# Reading an antibody interface on a J domain

The starting design is an antibody Fv modelled against a mostly helical surface of the J domain of Arabidopsis thaliana chaperone protein dnaJ 72. Its heavy variable domain (VH) makes most of the contacts, with the light variable domain (VL) at one end.

Target sequence: DHYQVLGVTRNATKKEVKDAFRRLAIKYHPDKHAQSPEHVRHNATVRFKLVSEAYEVLNDDLKRASYNAGS

Starting design: VH: EVQLVQSGAEVKKPGESLKISCKGSGYTFSIFAIGWVRQMPGKGLEWMGYIIPLISLIRYSEKFKVQVTISADKSISTAYLQWSSLKASDTAMYYCARIDYDGLTYIGMSVWGQGTLVTVSS VL: DIVMTQTPLSLSVTPGQPASISCRSSQSLLQSDGKNLLHWYLQKPGQSPQLLIYEASNRFSGVPDRFSGSGSGTDFTLKISRVEAEDVGVYYCMQTFRIPETFGQGTKVEIK

Folding the sequences together gives this model.
């Protein structure tokens, strides 16, 4: 669930979605983990991908509407 | 509840192919690494490799890299371990396990399949 | 490959008495953030392995507090303060510091 991935409610505003994305993207960015063991780097990559995908859908009015309808 | 259910025991002859499965349920399959562990009869545990389905990442122990293929099918929440030509030395118990994290903290292989016994004999 | 060496390989313990298992790695497992990437597993007879301790000292959910892990760098210890019948099995240490991940050879714990 994209809302759970960003840690926001289904009623989140576009600003709330964008703020959540920025916080999480910085936390999981691959560059932050370049010196970590391989398994930590791979997990960060997974989280970054999930956060990015959630943002791509929820920050676009049409995609968000379609996502909510097809859920 | 989170479960990994492996395919049943196999009795095979040298030279035959085999694909064993590990089906995950109760969680989002694609976002967790699935590791494979071998245990030869009467011996300890050996890490073989893992797959992270979401990002199509596969890593092998060098020992197993040319002997097995690790793969997954996200659409049916299933990971696979496969041999193109079995040898008698492949006789072992094979476990799959889900690798867990708490945020970025490594937790470990906290959920294990029941194991698949593979017997390769003439 | 990082070699993991366990001692002893076999341990026979009177019920209610403590047990201690040592694990030594051929390279430091201490990550730059202060975490030791050393974990402990138990395989009870006829069962799949189960996680006991992660990152040297953290008990996994549901693991009794009689199990404790300690150590840093290359030397690690698993302690059972009072061994119970259900603790019988083979204990493995495992490192995740470098691929390939490797297990120790195992320590068989029996009740005498």
């Amino acid at each position: 669930d994209h809302y759970q991935v960003l840690g926001v409610t289904r009623n989140a505003t576009k600003k709330e979605v964008k703020d959540a994305f920025r916080r999480l993207a910085i936390k999981y960015h691959p560059d932050k983990h370049a010196q970590s063991p391989e398994h930590v780097r791979h997990n960060a990559t997974v989280r970054f991908k999930l956060v990015s995908e959630a943002y791509e859908v929820l920050n676009d009015d049409l995609k968000r509407a379609s996502y909510n309808a097809g859920s | 509840e989170v479960q990994l259910v492996q395919s049943g025991a196999e009795v095979k002859k040298p030279g035959e192919s085999l694909k064993i499965s590990c089906k995950g349920s109760g969680y989002t399959f694609s976002i967790f690494a699935i590791g494979w562990v071998r245990q030869m009869p009467g011996k300890g545990l050996e890490w073989m490799g893992y797959i992270i389905p979401l990002i199509s990442l596969i890593r092998y122990s060098e020992k197993f890299k040319v002997q097995v293929t690790i793969s997954a099918d996200k659409s049916i929440s299933t990971a696979y371990l496969q041999w193109s030509s079995l040898k008698a030395s492949d006789t072992a118990m094979y476990y799959c396990a889900r690798i867990d994290y708490d945020g970025l903290t490594y937790i470990g292989m906290s959920v294990w399949g029941q194991g698949t016994l593979v017997t390769v004999s003439s | 490959d990082i070699v993991m060496t366990q001692t002893p390989l076999s341990l026979s313990v009177t019920p209610g008495q403590p047990a201690s298992i040592s694990c030594r790695s051929s390279q430091s497992l201490l990550q730059s953030d202060g975490k030791n990437l050393l974990h402990w597993y138990l395989q009870k007879p006829g069962q799949s392995p189960q996680l006991l301790i992660y990152e040297a000292s953290n008990r996994f959910s549901g693991v009794p507090d009689r199990f404790s892990g300690s150590g840093s760098g290359t030397d690690f210890t698993l302690k059972i303060s009072r061994v119970e019948a259900e603790d019988v099995g083979v204990y493995y240490c495992m490192q995740t510091f470098r691929i390939p991940e490797t297990f120790g050879q195992g320590t068989k714990v029996e009740i005498k």

Binder residues carry a VH or VL label, and all others belong to the target. Numbering is sequential along each chain. CDR-H2 lies along the target helix from His42 to Leu50, CDR-H3 reaches Tyr28, His39, Asn43 and Ala44, and VL meets Pro37 and Glu38.

All structures and outcomes here are predictions, with no affinity measurements behind them. Each candidate is built from and compared with the reference, the best design so far.

## CDR-H2 and the CDR3 loops

Q: What happens with VH Ile55Thr/VL Ile99Gln, in CDR-H2 and CDR-L3?

A: The candidate underperforms the start in silico. In the reference, VH Ile55 rests against Thr45 and Val46, and VL Ile99 against Glu38. Polar replacements may weaken that packing, but the candidate has no reliable pose, and neither can be blamed alone.

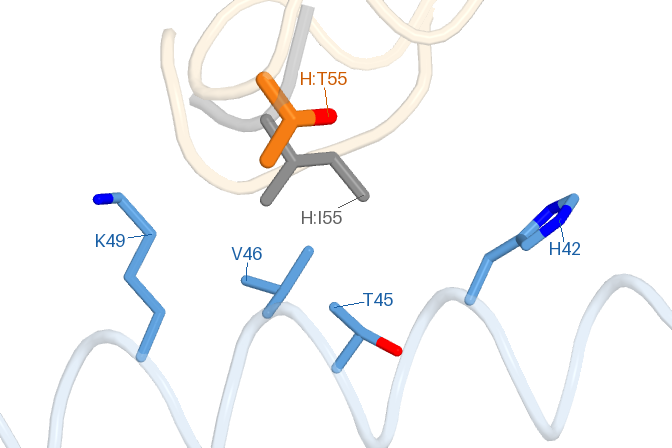
VH Ile55Thr is overlaid on the reference pose near His42, Thr45, Val46 and Lys49, with the old side chain gray, the new one orange and target residues blue. Dashes in these pictures mark polar contacts in a single prediction; the text counts only contacts that most of the models share.

Q: How does VH Ile52Leu/VH Leu104Thr fare, in CDR-H2 and CDR-H3?

A: It underperforms too. VH Ile52 ordinarily touches His42, while VH Leu104 lies against Tyr28 and Ala44. Altered branching or lost nonpolar surface could spoil the fit, though the new contacts cannot be placed with confidence.

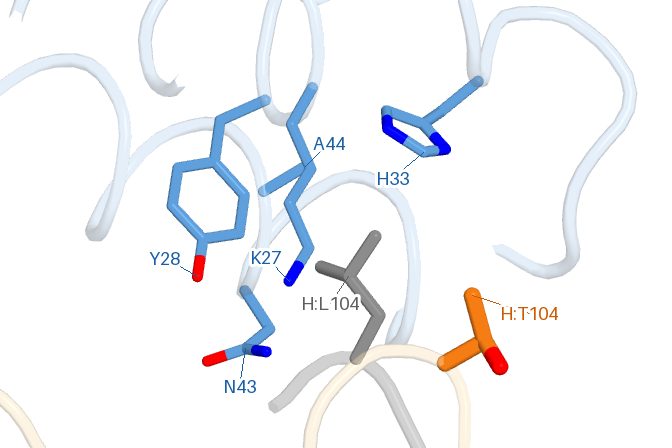
VH Leu104Thr is overlaid on the reference pose beside Tyr28, His33 and Ala44.

Q: What about VH Ile55Val/VH Leu57Phe, both in CDR-H2?

A: This pair underperforms in silico. It shortens the side chain meeting Thr45 and Val46 and enlarges the one meeting His42, and no dependable pose emerges. Both replacements are hydrophobic, which suggests that shape matters here as well.

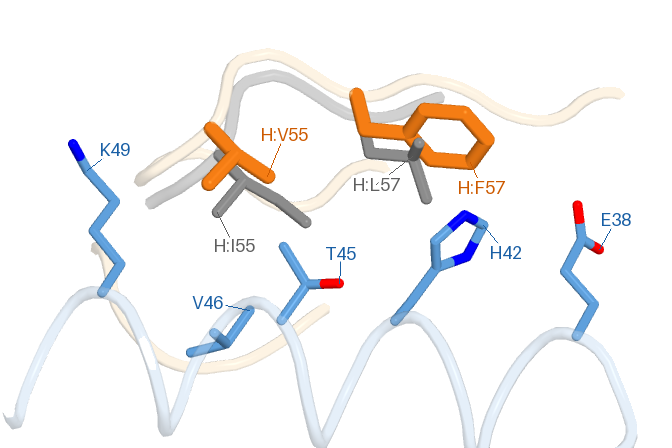
VH Ile55Val/VH Leu57Phe appears with His42, Thr45 and Val46.

Q: What does VL Thr96Val do in CDR-L3?

A: It performs about level with the reference and is not kept. Threonine only grazes His39, and valine makes no lasting target contact, so there is probably little to lose. Elsewhere, VH Leu104 picks up His33 without evident benefit.

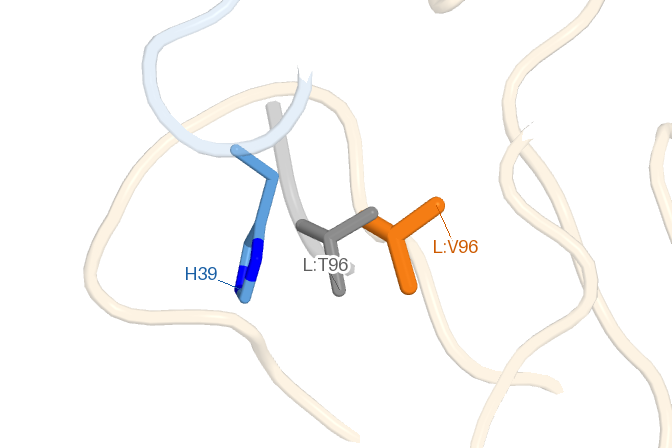
VL Thr96Val is shown with His39.

Q: How does VH Leu54Val/VL Thr96Ser compare, in CDR-H2 and CDR-L3?

A: The result is roughly a tie, and the start remains the reference. VH Leu54 contacts Lys49 and Leu50, whereas valine contacts Val46 and Lys49, apparently an even trade. VL Ser96 brushes His39 much as threonine does.

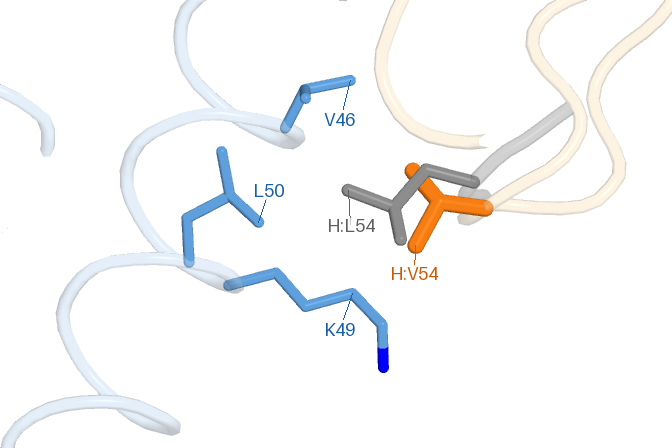
VH Leu54Val is shown with Val46, Lys49 and Leu50.

Q: What follows from VH Tyr106Phe in CDR-H3?

A: Computed performance hardly moves, and tyrosine stays. Either ring sits against His39, so the hydroxyl seems dispensable. VH Tyr50 and VL Glu101 gain contacts with His39 and VH Leu104 with Val40, while VL Leu37 loses Pro37.

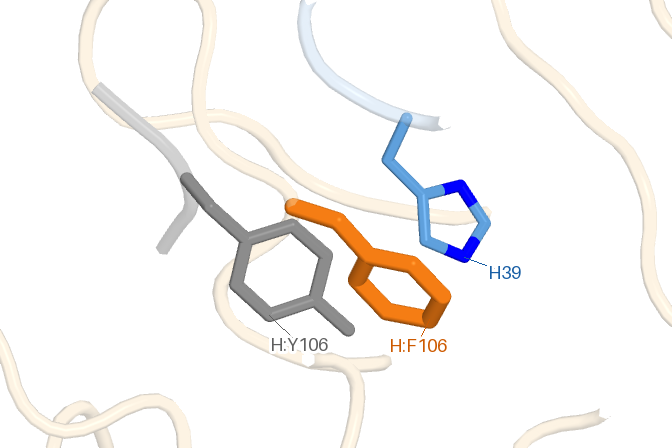
VH Tyr106Phe appears beside His39.

Q: And VH Leu57Glu, in CDR-H2?

A: It underperforms and is set aside. Leucine offers His42 a nonpolar surface, while glutamate brings a charge that is costly to shield from water. That explanation is tentative because the candidate's pose is uncertain.

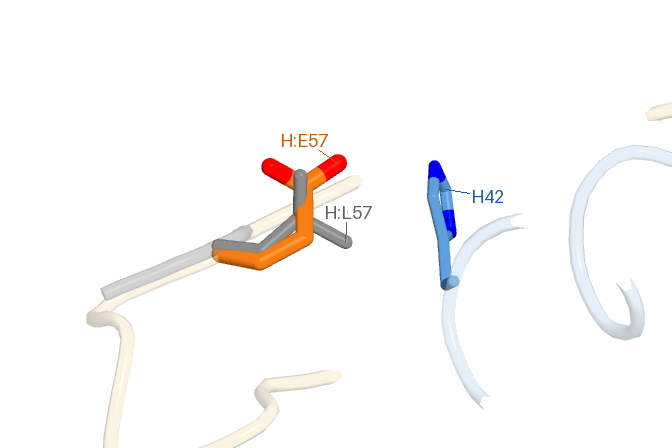
VH Leu57Glu is overlaid on the reference pose next to His42.

## The two ends of the target helix

Q: What comes of VH Leu54Phe/VL Leu37Tyr, in CDR-H2 and CDR-L1?

A: This candidate outperforms the start in silico and becomes the reference. VH Phe54 keeps leucine's contacts with Lys49 and Leu50, adds Val46 and Glu53, and hydrogen-bonds to Lys49 through its backbone. VL Tyr37 retains Pro37 and also reaches Val40. The larger aromatic side chains plausibly cover more of the target at each end, but the gain belongs to the pair.

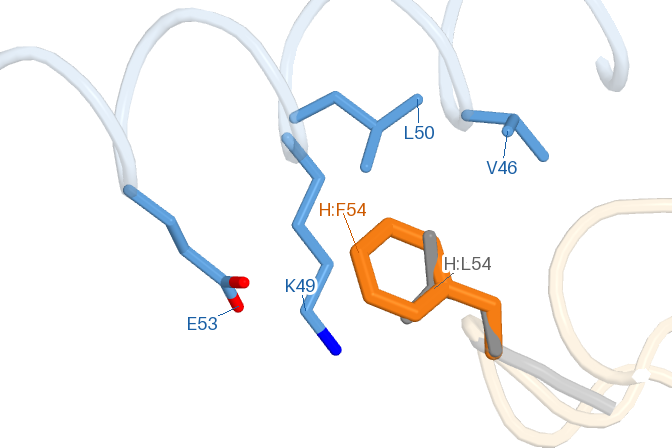
VH Leu54Phe is shown with Val46, Lys49, Leu50 and Glu53.

Q: How does VH Phe54Glu fare at the same CDR-H2 site?

A: Glutamate underperforms, so phenylalanine stays. It keeps the Val46 and Lys49 contacts and forms a salt bridge with Lys49, while VH Tyr101 gains Val40. However, packing against Leu50 and Glu53 disappears, and the new negative charge sits near that of Glu53. Repulsion and lost coverage probably outweigh the salt bridge.

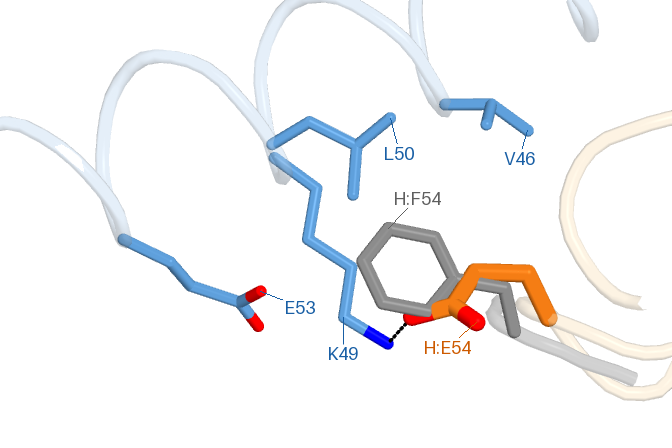
VH Phe54Glu appears among Val46, Lys49, Leu50 and Glu53.

Q: What is the effect of VH Arg59Ser, also in CDR-H2?

A: The two designs are comparable in silico, and arginine is retained. Its salt bridge to Glu38 and contact with His42 give way to a serine hydrogen bond to Glu38. VH Tyr50 also bonds to Glu38, although VL Glu101 brings a like charge near that residue and VH Ile52 loses His42. The new hydrogen bonds may offset the losses.

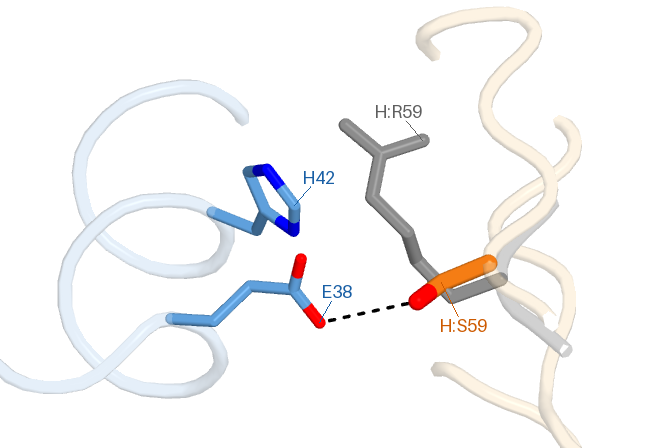
VH Arg59Ser is shown with Glu38 and His42.

Q: Where does VH Phe54Gly leave the design?

A: It underperforms by a wide margin and is dropped. Glycine removes the ring that spans Val46, Lys49, Leu50 and Glu53, and it may also loosen CDR-H2. No trustworthy pose results, but the size of the loss suggests that this position is an anchor.

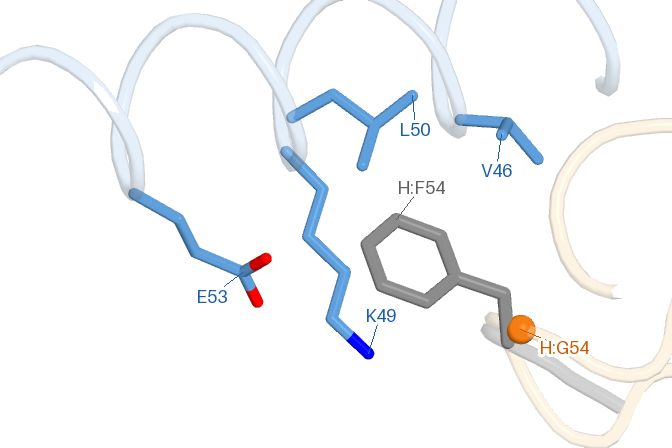
VH Phe54Gly is drawn with Val46, Lys49, Leu50 and Glu53.

## CDR-H3 and the surroundings of His39

Q: What does VH Tyr101Phe do in CDR-H3?

A: Phenylalanine outperforms tyrosine in silico and is carried forward. In the reference, tyrosine hydrogen-bonds to His39, including its backbone, and leans on Asn43. Phenylalanine gives up those bonds and nestles against His39, Val40 and Asn43, while VL Glu101 gains packing with His39. A partly buried hydroxyl must repay the cost of leaving water, and this one perhaps does not.

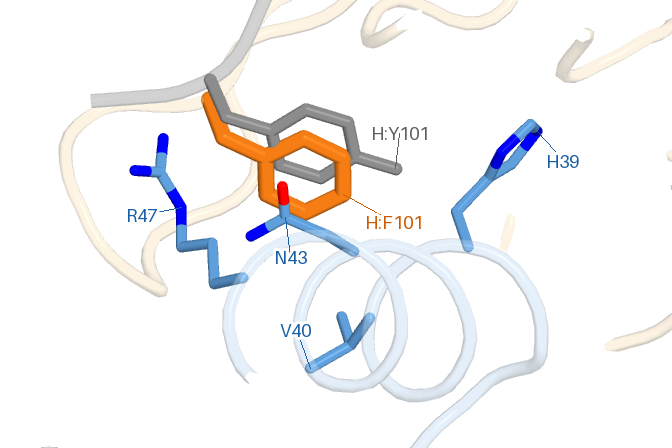
VH Tyr101Phe is shown with His39, Val40, Asn43 and Arg47.

Q: How about VH Tyr106Thr, further along the loop?

A: It roughly matches the reference and is not adopted. Threonine keeps the His39 contact and adds a hydrogen bond to it. VL Tyr37 and the VL Thr96 backbone also engage His39, and VH Tyr50 settles against His42. In exchange, VH Phe54 loses Glu53, VH Leu104 loses Ala44, and VL Glu101 loses its His39 hydrogen bond. A ring seems optional here.

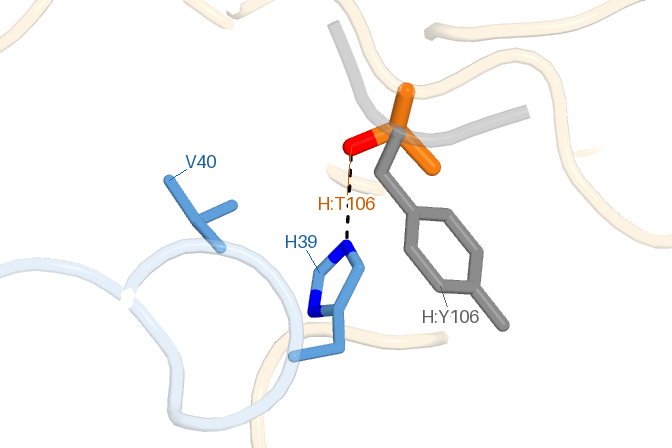
VH Tyr106Thr appears with His39 and Val40.

Q: What happens with VH Phe101Pro in the same loop?

A: Proline greatly underperforms, leaving the reference unchanged. It touches Asn43 but no longer His39 or Val40, and extra packing of VH Arg59 against Glu38 does not compensate. Its small ring probably cannot fill the space, and its constrained backbone may distort the loop.

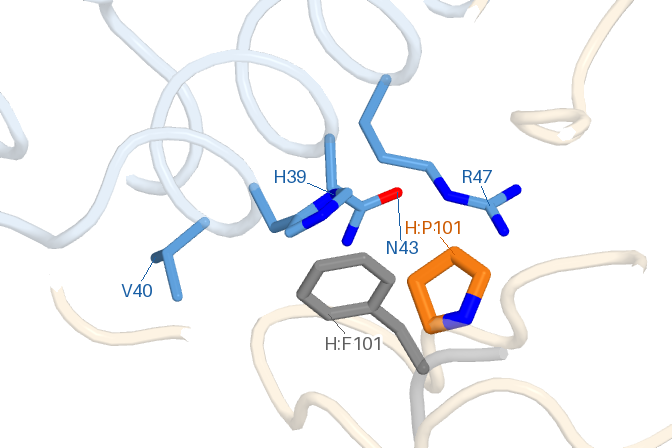
VH Phe101Pro is drawn with His39, Val40, Asn43 and Arg47.

Q: How does VH Gly103Asp, also in CDR-H3, compare?

A: It outperforms the reference in silico and takes its place. Glycine offers only a backbone hydrogen bond to Asn43. Aspartate keeps that, adds another from its backbone to Arg47, forms a salt bridge with Lys27, and both touches and hydrogen-bonds to Tyr28. VL Glu101 loses its packing with His39. The carboxylate likely suits this site because it finds both a positive partner and a hydrogen-bond donor.

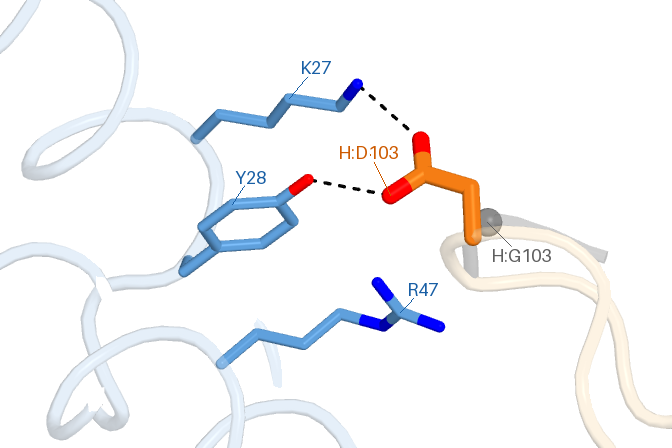
VH Gly103Asp is shown with Lys27, Tyr28 and Arg47.

Q: What results from VH Tyr50Arg/VL Thr96Ser, in CDR-H2 and CDR-L3?

A: The pair underperforms and is not kept. Arginine preserves tyrosine's packing with His39 and hydrogen bond to His42, and adds a bond to His39. VL Ser96 skims His39 as well as Pro37, and VH Ile31 gains Val46. These contacts do not explain the decline. The earlier tie involving VL Thr96Ser casts suspicion on the arginine, but no candidate isolates it.

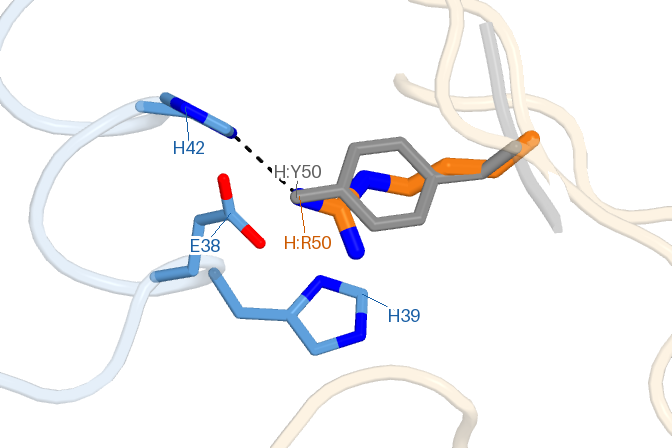
VH Tyr50Arg appears with Glu38, His39 and His42.

## The whole interface

The best design in the series carries VH Leu54Phe/VH Tyr101Phe/VH Gly103Asp/VL Leu37Tyr. It far outperforms the start in silico, and its interface is predicted with moderate confidence.

Final design: VH: EVQLVQSGAEVKKPGESLKISCKGSGYTFSIFAIGWVRQMPGKGLEWMGYIIPFISLIRYSEKFKVQVTISADKSISTAYLQWSSLKASDTAMYYCARIDFDDLTYIGMSVWGQGTLVTVSS VL: DIVMTQTPLSLSVTPGQPASISCRSSQSLLQSDGKNYLHWYLQKPGQSPQLLIYEASNRFSGVPDRFSGSGSGTDFTLKISRVEAEDVGVYYCMQTFRIPETFGQGTKVEIK

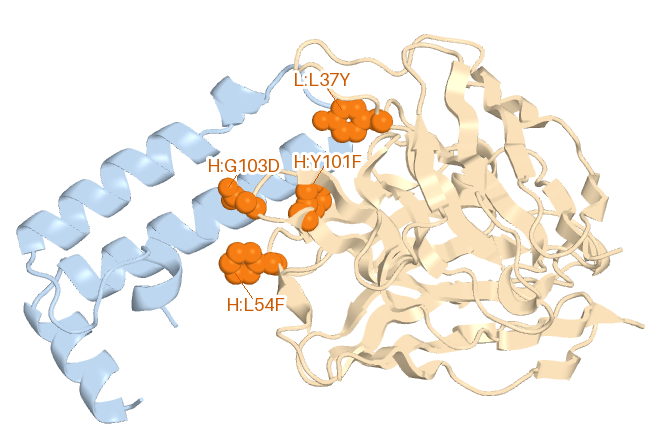
The final complex shows the target in pale blue and the binder in pale orange, with side chains that differ from the start as orange spheres.

The predictions favor phenylalanine at VH 54, covering the helix from Val46 to Glu53, and at VH 101, against His39, Val40 and Asn43. They also favor aspartate at VH 103, facing Lys27 and Tyr28. Tyrosine at VL 37 fits over Pro37 and Val40, though its separate contribution is unknown.

They support keeping VH Leu57 against His42 and, on evidence from paired replacements only, VH Tyr50, VH Ile52, VH Ile55, VH Leu104 and VL Ile99. VH 59, VH 106 and VL 96 appear more tolerant. The choices to avoid are glycine or glutamate at VH 54, glutamate at VH 57 and proline at VH 101. Overall, predicted binding benefits from well-fitted nonpolar side chains along the helix, with added charge where it meets a partner without sacrificing packing or approaching a like charge.